Shaping a minibinder for the small subunit of exodeoxyribonuclease 7

A phenylalanine sits on one of our target's helices, a large, flat, oily ring with leucines, isoleucines and charged residues for company. It belongs to the exodeoxyribonuclease 7 small subunit from Bacteriovoracales, and our binder is an 84-residue miniprotein.

Here is the target: MAKFNFEASMESLENIVKGLETGELSLDESIKNFEQGAKIYKDCKKYLGEVEKKVQVLTDSLEESALDD

And here is the starting binder: SKKEIEKLIIFNLIVAGADDKEIKEIVKAFNEGKSKKDFKAHFKKREKELEKLEEATKDNPKKGALVKVAIRIGKYAIKVLAKQ

Predicted starting complex, target first:
Amino acid sequence: MAKFNFEASMESLENIVKGLETGELSLDESIKNFEQGAKIYKDCKKYLGEVEKKVQVLTDSLEESALDD
Amino acid sequence: SKKEIEKLIIFNLIVAGADDKEIKEIVKAFNEGKSKKDFKAHFKKREKELEKLEEATKDNPKKGALVKVAIRIGKYAIKVLAKQ
């Protein structure tokens, strides 16, 4: 099962956004970049949501252990 | 074409964090020929909500970076819609 690479995805997303911001792209190129960027963004957001849930569960568990101490 | 611009609006709203209900309302307004002013106002509202989210995620660098990118995309989308 392929592992999602957040850092590489963010780099790709940053490059896409920089290209859009230059204003040098045609309408067709801008739409293609938006579509690609939206997919990468959606995947990044989903990944961070999953990580955030795991971190919250672990953080709660660690705080409970510290209270016992 | 109008369908391609519709896709641009949908992708932009997804990036801006709009839910399905909000997206449907905005796409419906676009298809009904509502003014660009209404689209810009809606995108500005979403931008402000993303700025609140950015503040709320300042302790999470990865999430904060992603939110900053979403804000940049939203600003560019307003610029693109103004050109059309």
């Amino acid at each position: 099962m392929a592992k999602f690479n957040f850092e590489a995805s963010m780099e790709s997303l940053e490059n896409i956004v920089k290209g859009l911001e230059t204003g040098e792209l045609s309408l067709d190129e801008s739409i293609k970049n938006f579509e690609q960027g939206a997919k990468i963004y959606k995947d990044c957001k989903k990944y961070l949501g999953e990580v955030e849930k795991k971190v919250q569960v672990l953080t709660d568990s660690l705080e409970e252990s510290a209270l016992d101490d | 074409s109008k369908k391609e611009i519709e896709k641009l609006i949908i992708f932009n709203l997804i990036v801006a964090g709009a839910d399905d209900k909000e997206i449907k309302e905005i796409v419906k307004a676009f298809n009904e020929g509502k003014s660009k002013k209404d689209f810009k106002a809606h995108f500005k509202k979403r931008e402000k909500e993303l700025e609140k989210l950015e503040e709320a995620t300042k302790d999470n660098p990865k999430k904060g970076a992603l939110v900053k990118v979403a804000i940049r995309i939203g600003k560019y989308a307003i610029k693109v819609l103004a050109k059309q």

Every structure and binding effect here is a computed prediction and could be mistaken. A script picks the changes, always in the binder, and each trial builds on the best design so far, the current lead. We begin with a design that the modelling cannot place on the target with confidence.

Trial 1 is K63E, and the predicted complex seems just as tightly bound. The change reverses a charge on the binder's fourth helix. Neither version has a reliable position on the target, so there are no contacts to interpret, and we keep the starting design.

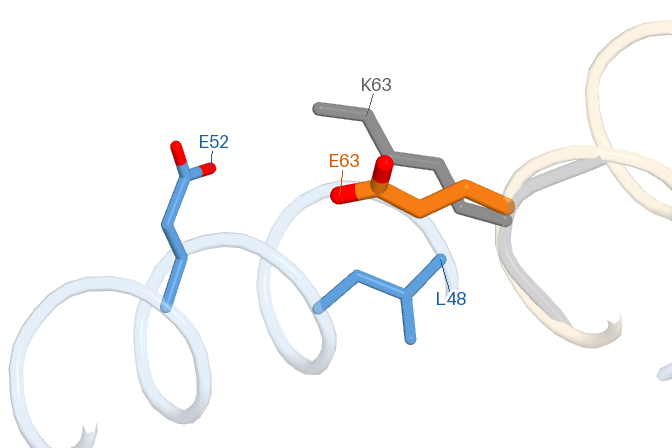
K63E near the target's Leu48 and Glu52, with the old side chain in gray, the new one in orange and target residues in blue. Throughout, dashed lines are the polar contacts of just the one model drawn; only those that persist from model to model count as bonds in the text.

In trial 2, I14V+V69N makes predicted binding weaker. One change shortens a nonpolar side chain on the binder's first helix, and the other puts a polar amide on its fourth. Losing oily surface may hurt, but the placement is still too uncertain to say. Both are dropped.

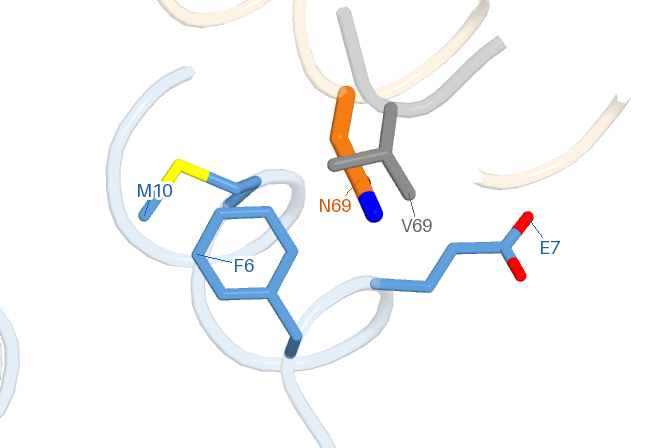
V69N beside the target's Phe6, Glu7 and Met10, with the old binder laid onto the new pose.

Trial 3 sets F11L+L66Y+Y76H against the current lead, and its computed binding is inferior. The binder loses a ring on its first helix, while its fourth gains one and trades another for the more polar histidine. With no dependable model of the complex, contacts cannot explain this. The starting design stays.

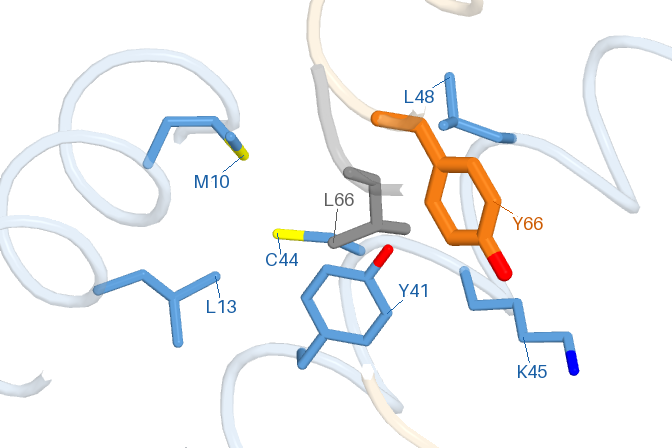
L66Y among the target's Met10, Leu13, Tyr41, Cys44, Lys45 and Leu48.

In trial 4, V15Y appears to improve predicted binding, and now the binder settles into a definite position. Its new Tyr15, on the first helix, lies against the target's Gly37, Ala38 and Tyr41. The side chain hydrogen-bonds to the target's backbone at Phe34, Gly37 and Ala38, and its own backbone bonds to the target's Tyr41. Glycine and alanine leave a helix's backbone accessible, which plausibly gives the long tyrosine somewhere to anchor. This becomes the current lead.

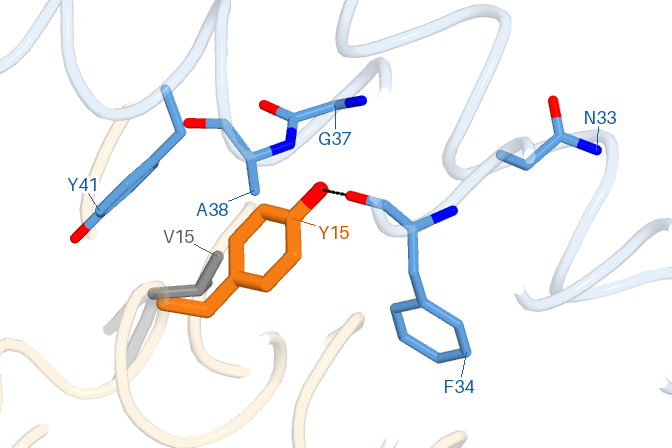
V15Y with the target's Asn33, Phe34, Gly37, Ala38 and Tyr41.

The trial 5 variant, L8M+V69I+Y76W, is predicted to bind about equally. The binder's Met8 meets the target's Phe34, as leucine did. Ile69 rests against the target's Leu13 and Val17, where valine only grazed the surface. Trp76 keeps the target's Leu20 and Phe34 but gives up a hydrogen bond to Ser30, and the binder's Ala77 leaves Phe34. Gains and losses may cancel, and none of the changes is kept.

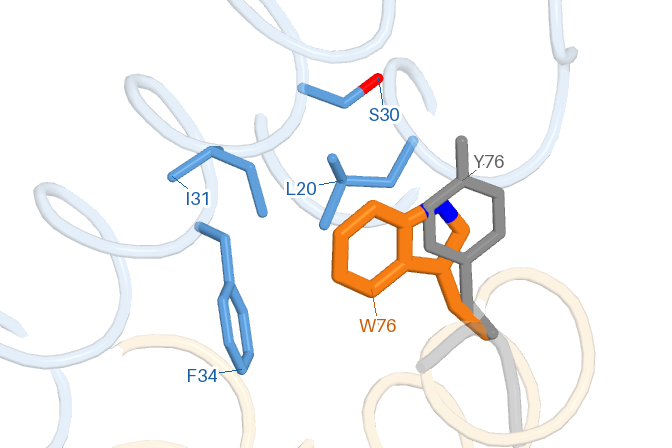
Y76W against the target's Leu20, Ser30, Ile31 and Phe34.

With E4L+F11N in trial 6, the modelled complex seems more tightly bound. Both changes are on the binder's first helix. Its Glu4 sat against the target's Leu27 and close to Asp28, negative beside negative. Leucine removes that repulsion and reaches the target's Ile31 too. Asn11 meets the same target residues as the ring it replaces, Phe34, Glu35 and Ala38, and the binder's Asn12 joins in at Phe34. Charge relief is an appealing explanation, but the trial cannot separate the changes. We carry both forward.

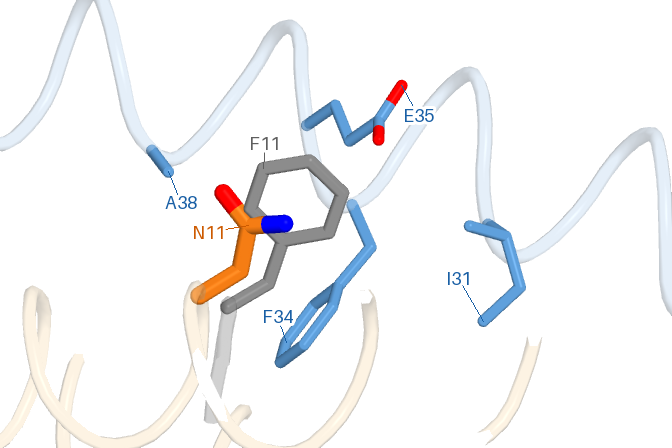
F11N facing the target's Ile31, Phe34, Glu35 and Ala38.

In trial 7, Y15V+I73L makes predicted binding much stronger. Back to valine, binder position 15 loses its side-chain hydrogen bonds but keeps the target's Ala38 and Tyr41, including the backbone bond to Tyr41. On the fourth helix, Leu73 touches the target's Val17 and Phe34 just as isoleucine did, and the binder's Leu4 now brushes the target's Asp28. These contacts don't explain so large a gain. Perhaps the helices seat better, and a tyrosine useful in one setting is dispensable in another. This is the new lead.

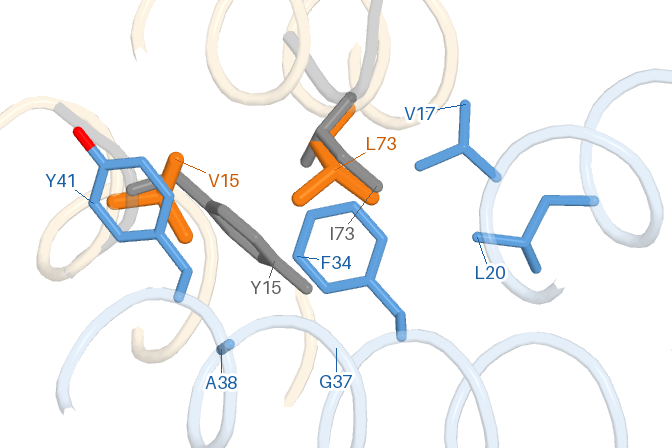
Y15V+I73L with the target's Val17, Leu20, Phe34, Gly37, Ala38 and Tyr41.

Trial 8 compares I14T+A70V+A77E with the current lead, and its computed binding is far inferior. The binder's Thr14 loses isoleucine's faint contact with the target's Lys42. On the fourth helix, Val70 brings extra bulk against the target's Tyr41, and Glu77 puts a charge against Phe34. The binder's Lys7 gains a salt bridge to the target's Glu35, but Asn11 leaves the target's Ala38 and Tyr76 leaves its Phe34. Crowding or a buried charge could be responsible, and we discard the set.

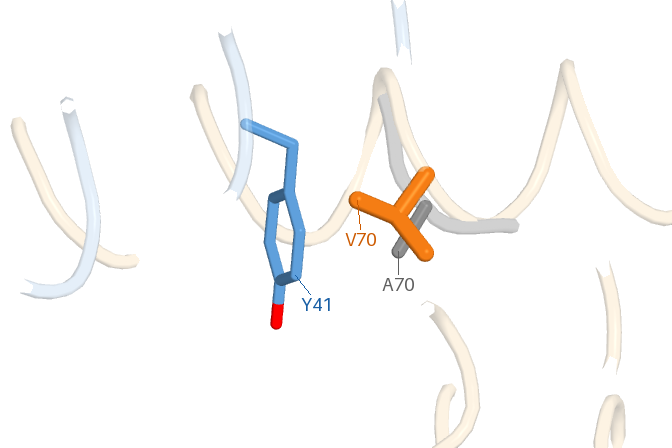
A70V next to the target's Tyr41.

In trial 9, Y76I appears to have no effect on predicted binding. The binder's isoleucine keeps the target's Leu20 and Phe34 and exchanges Ser30, hydrogen bond included, for contact with Glu21. The binder's Gln84 also reaches the target's Leu27. Since this change comes alone, we can infer that neither the ring nor its hydrogen bond is essential. The lead keeps tyrosine.

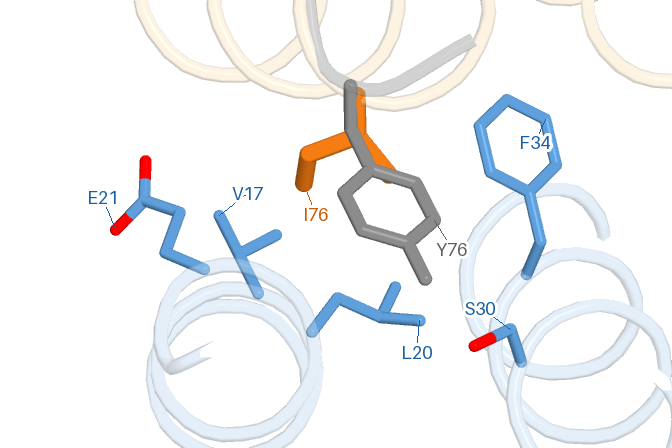
Y76I among the target's Val17, Leu20, Glu21, Ser30 and Phe34.

The trial 10 variant, N60H+L73F, probably binds about equally, by prediction. Binder position 60, in a loop, only skims the target's Glu52 either way. Phe73 spreads beyond the target's Val17 and Phe34 to Leu13, Ile16, Leu20 and Gly37. So this nonpolar patch seems to have room for a ring, yet wider contact brings no evident gain. The lead stands.

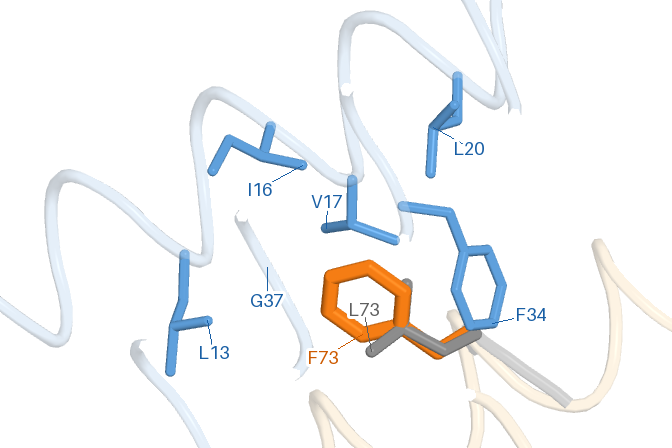
L73F amid the target's Leu13, Ile16, Val17, Leu20, Phe34 and Gly37.

With N12A+V69I in trial 11, the modelled complex seems just as tightly bound. The binder's Ala12 still touches the target's Phe34, and Ile69 adds the target's Val17 to Leu13. Meanwhile the binder's Leu4 and Lys7 slip off the target's Leu27 and Ile31, respectively. A gain on one helix may offset a loss on the other, and we keep neither change.

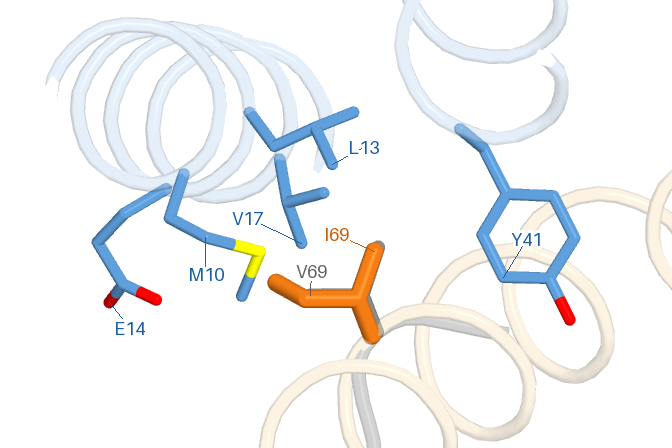
V69I near the target's Met10, Leu13, Glu14, Val17 and Tyr41.

In trial 12, L66Q+V69I makes predicted binding much weaker, and the binder can no longer be placed reliably. Its Leu66, on the fourth helix, had nestled among the target's Met10, Tyr41, Cys44 and Lys45, while Val69 touched Leu13. Ile69 has appeared in variants that held their ground, so suspicion falls on glutamine, a polar amide in a largely oily pocket. Both changes go.

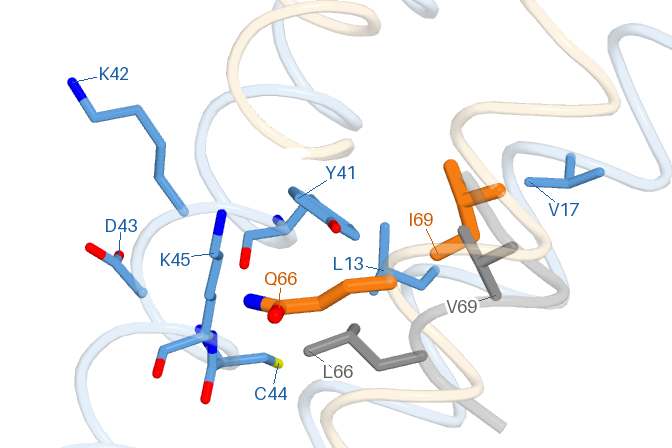
L66Q+V69I laid onto the earlier design's pose, with the target's Leu13, Val17, Tyr41, Cys44 and Lys45.

Trial 13 sets N12I+L66I against the current lead, and its computed binding is far inferior. The binder's Ile12 still meets the target's Phe34. Ile66 keeps the target's Met10, Tyr41 and Cys44 but swaps Lys45 for Leu48. The binder's Leu4 and Lys7 lose the target's Leu27, Asp28 and Ile31, though Gln84 picks up Leu27. Isoleucine branches closer to the backbone than leucine, so the pocket may care about shape, but position 12 could equally be responsible. The lead is unchanged.

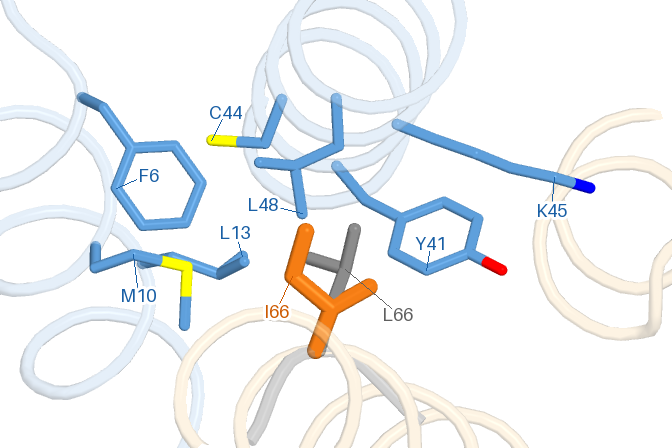
L66I among the target's Phe6, Met10, Leu13, Tyr41, Cys44, Lys45 and Leu48.

In trial 14, V15Y+R72Q appears to impair predicted binding severely. The binder's Tyr15 again hydrogen-bonds to the target's backbone at Phe34 and Ala38. On the fourth helix, Gln72 still touches the target's Val17 but loses arginine's salt bridges to Glu14 and Glu21. Losing that charge pairing is a plausible cause, although trial 7 hints that tyrosine may also suit this lead poorly. We keep valine and arginine.

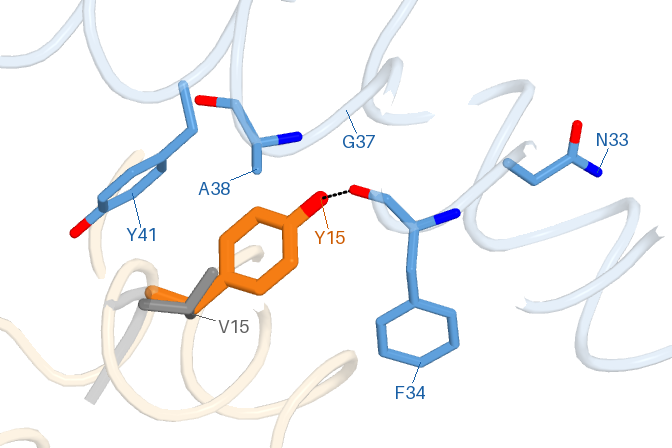
V15Y alongside the target's Asn33, Phe34, Gly37, Ala38 and Tyr41.

The trial 15 variant, G17L+Y76F, is predicted to bind far worse. In a binder loop, Leu17 only grazes the target's Tyr41 and Lys45, where glycine grazed Lys45. Phe76 keeps the target's Leu20, Ser30 and Phe34 but cannot hydrogen-bond to Ser30. Tryptophan and isoleucine lost that bond without evident cost, so the loop is the likelier problem, since glycine allows backbone bends that leucine resists. Neither change survives.

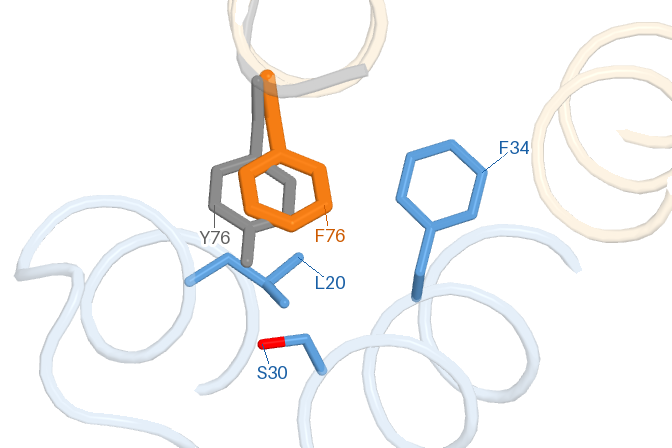
Y76F against the target's Leu20, Ser30 and Phe34.

With E47L+Y76I+V80I in trial 16, the modelled complex seems more tightly bound. Position 47, on the binder's third helix, has no lasting target contact before or after. Ile76 again meets the target's Leu20, Glu21 and Phe34. Ile80 rests against the target's Ile31, where valine only brushed Leu27. The binder's Gln84 gains the target's Leu27, while Leu4 leaves Asp28. Y76I alone was neutral, so the added nonpolar contact at 80 may help, though an indirect effect from 47 or the combination remains possible. All three are kept.

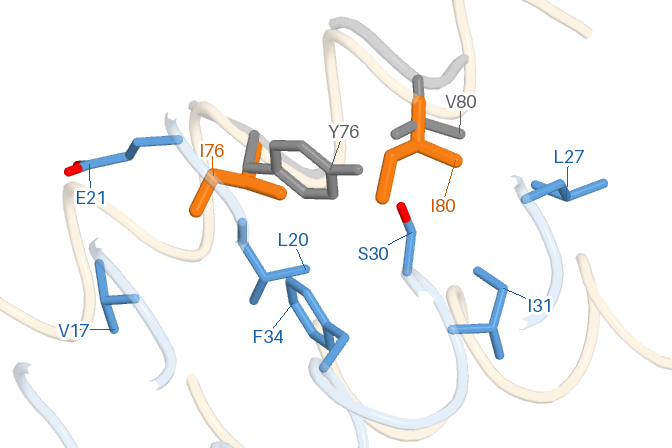
Y76I+V80I with the target's Val17, Leu20, Glu21, Leu27, Ser30, Ile31 and Phe34.

That gives us the best design overall, E4L+F11N+E47L+I73L+Y76I+V80I relative to the start, with a confidently modelled interface and far better predicted binding.

Its sequence is: SKKLIEKLIINNLIVAGADDKEIKEIVKAFNEGKSKKDFKAHFKKRLKELEKLEEATKDNPKKGALVKVAIRLGKIAIKILAKQ

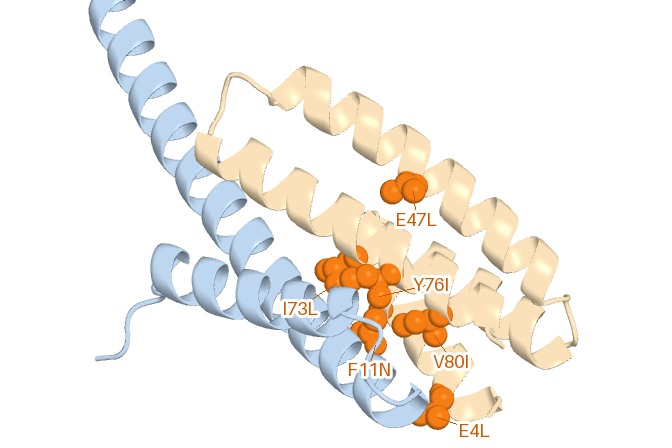
The whole final complex, with the target in pale blue, the binder in pale orange and side chains that differ from the start as orange spheres.

So what does this target want? The predictions favor two binder helices, the first and fourth, covering its nonpolar face. The target's Phe34 is the hub, surrounded by the binder's Leu8, Asn11, Asn12, Leu73, Ile76 and Ala77. Binder position 73 accepts leucine or phenylalanine, and 76 accepts tyrosine, tryptophan or isoleucine. Nearby, the binder's Leu4 and Ile80 cover the target's Ile31. Around the target's Tyr41, the favored binder residues are valine at 15, a small alanine at 70 and leucine at 66. At the edge, the binder's Arg72 pairs with the target's Glu14 and Glu21, and Lys62 with its Glu7.

The warnings are inferences, since those changes came in groups. The predictions favor keeping negative charge away from the target's Asp28 and Phe34. In the binder, they argue against replacing Leu66, enlarging Ala70, neutralizing Arg72 or giving up the loop's Gly17. And they favor fit over sheer contact, because a side chain that touches more of this target does not necessarily improve its computed binding.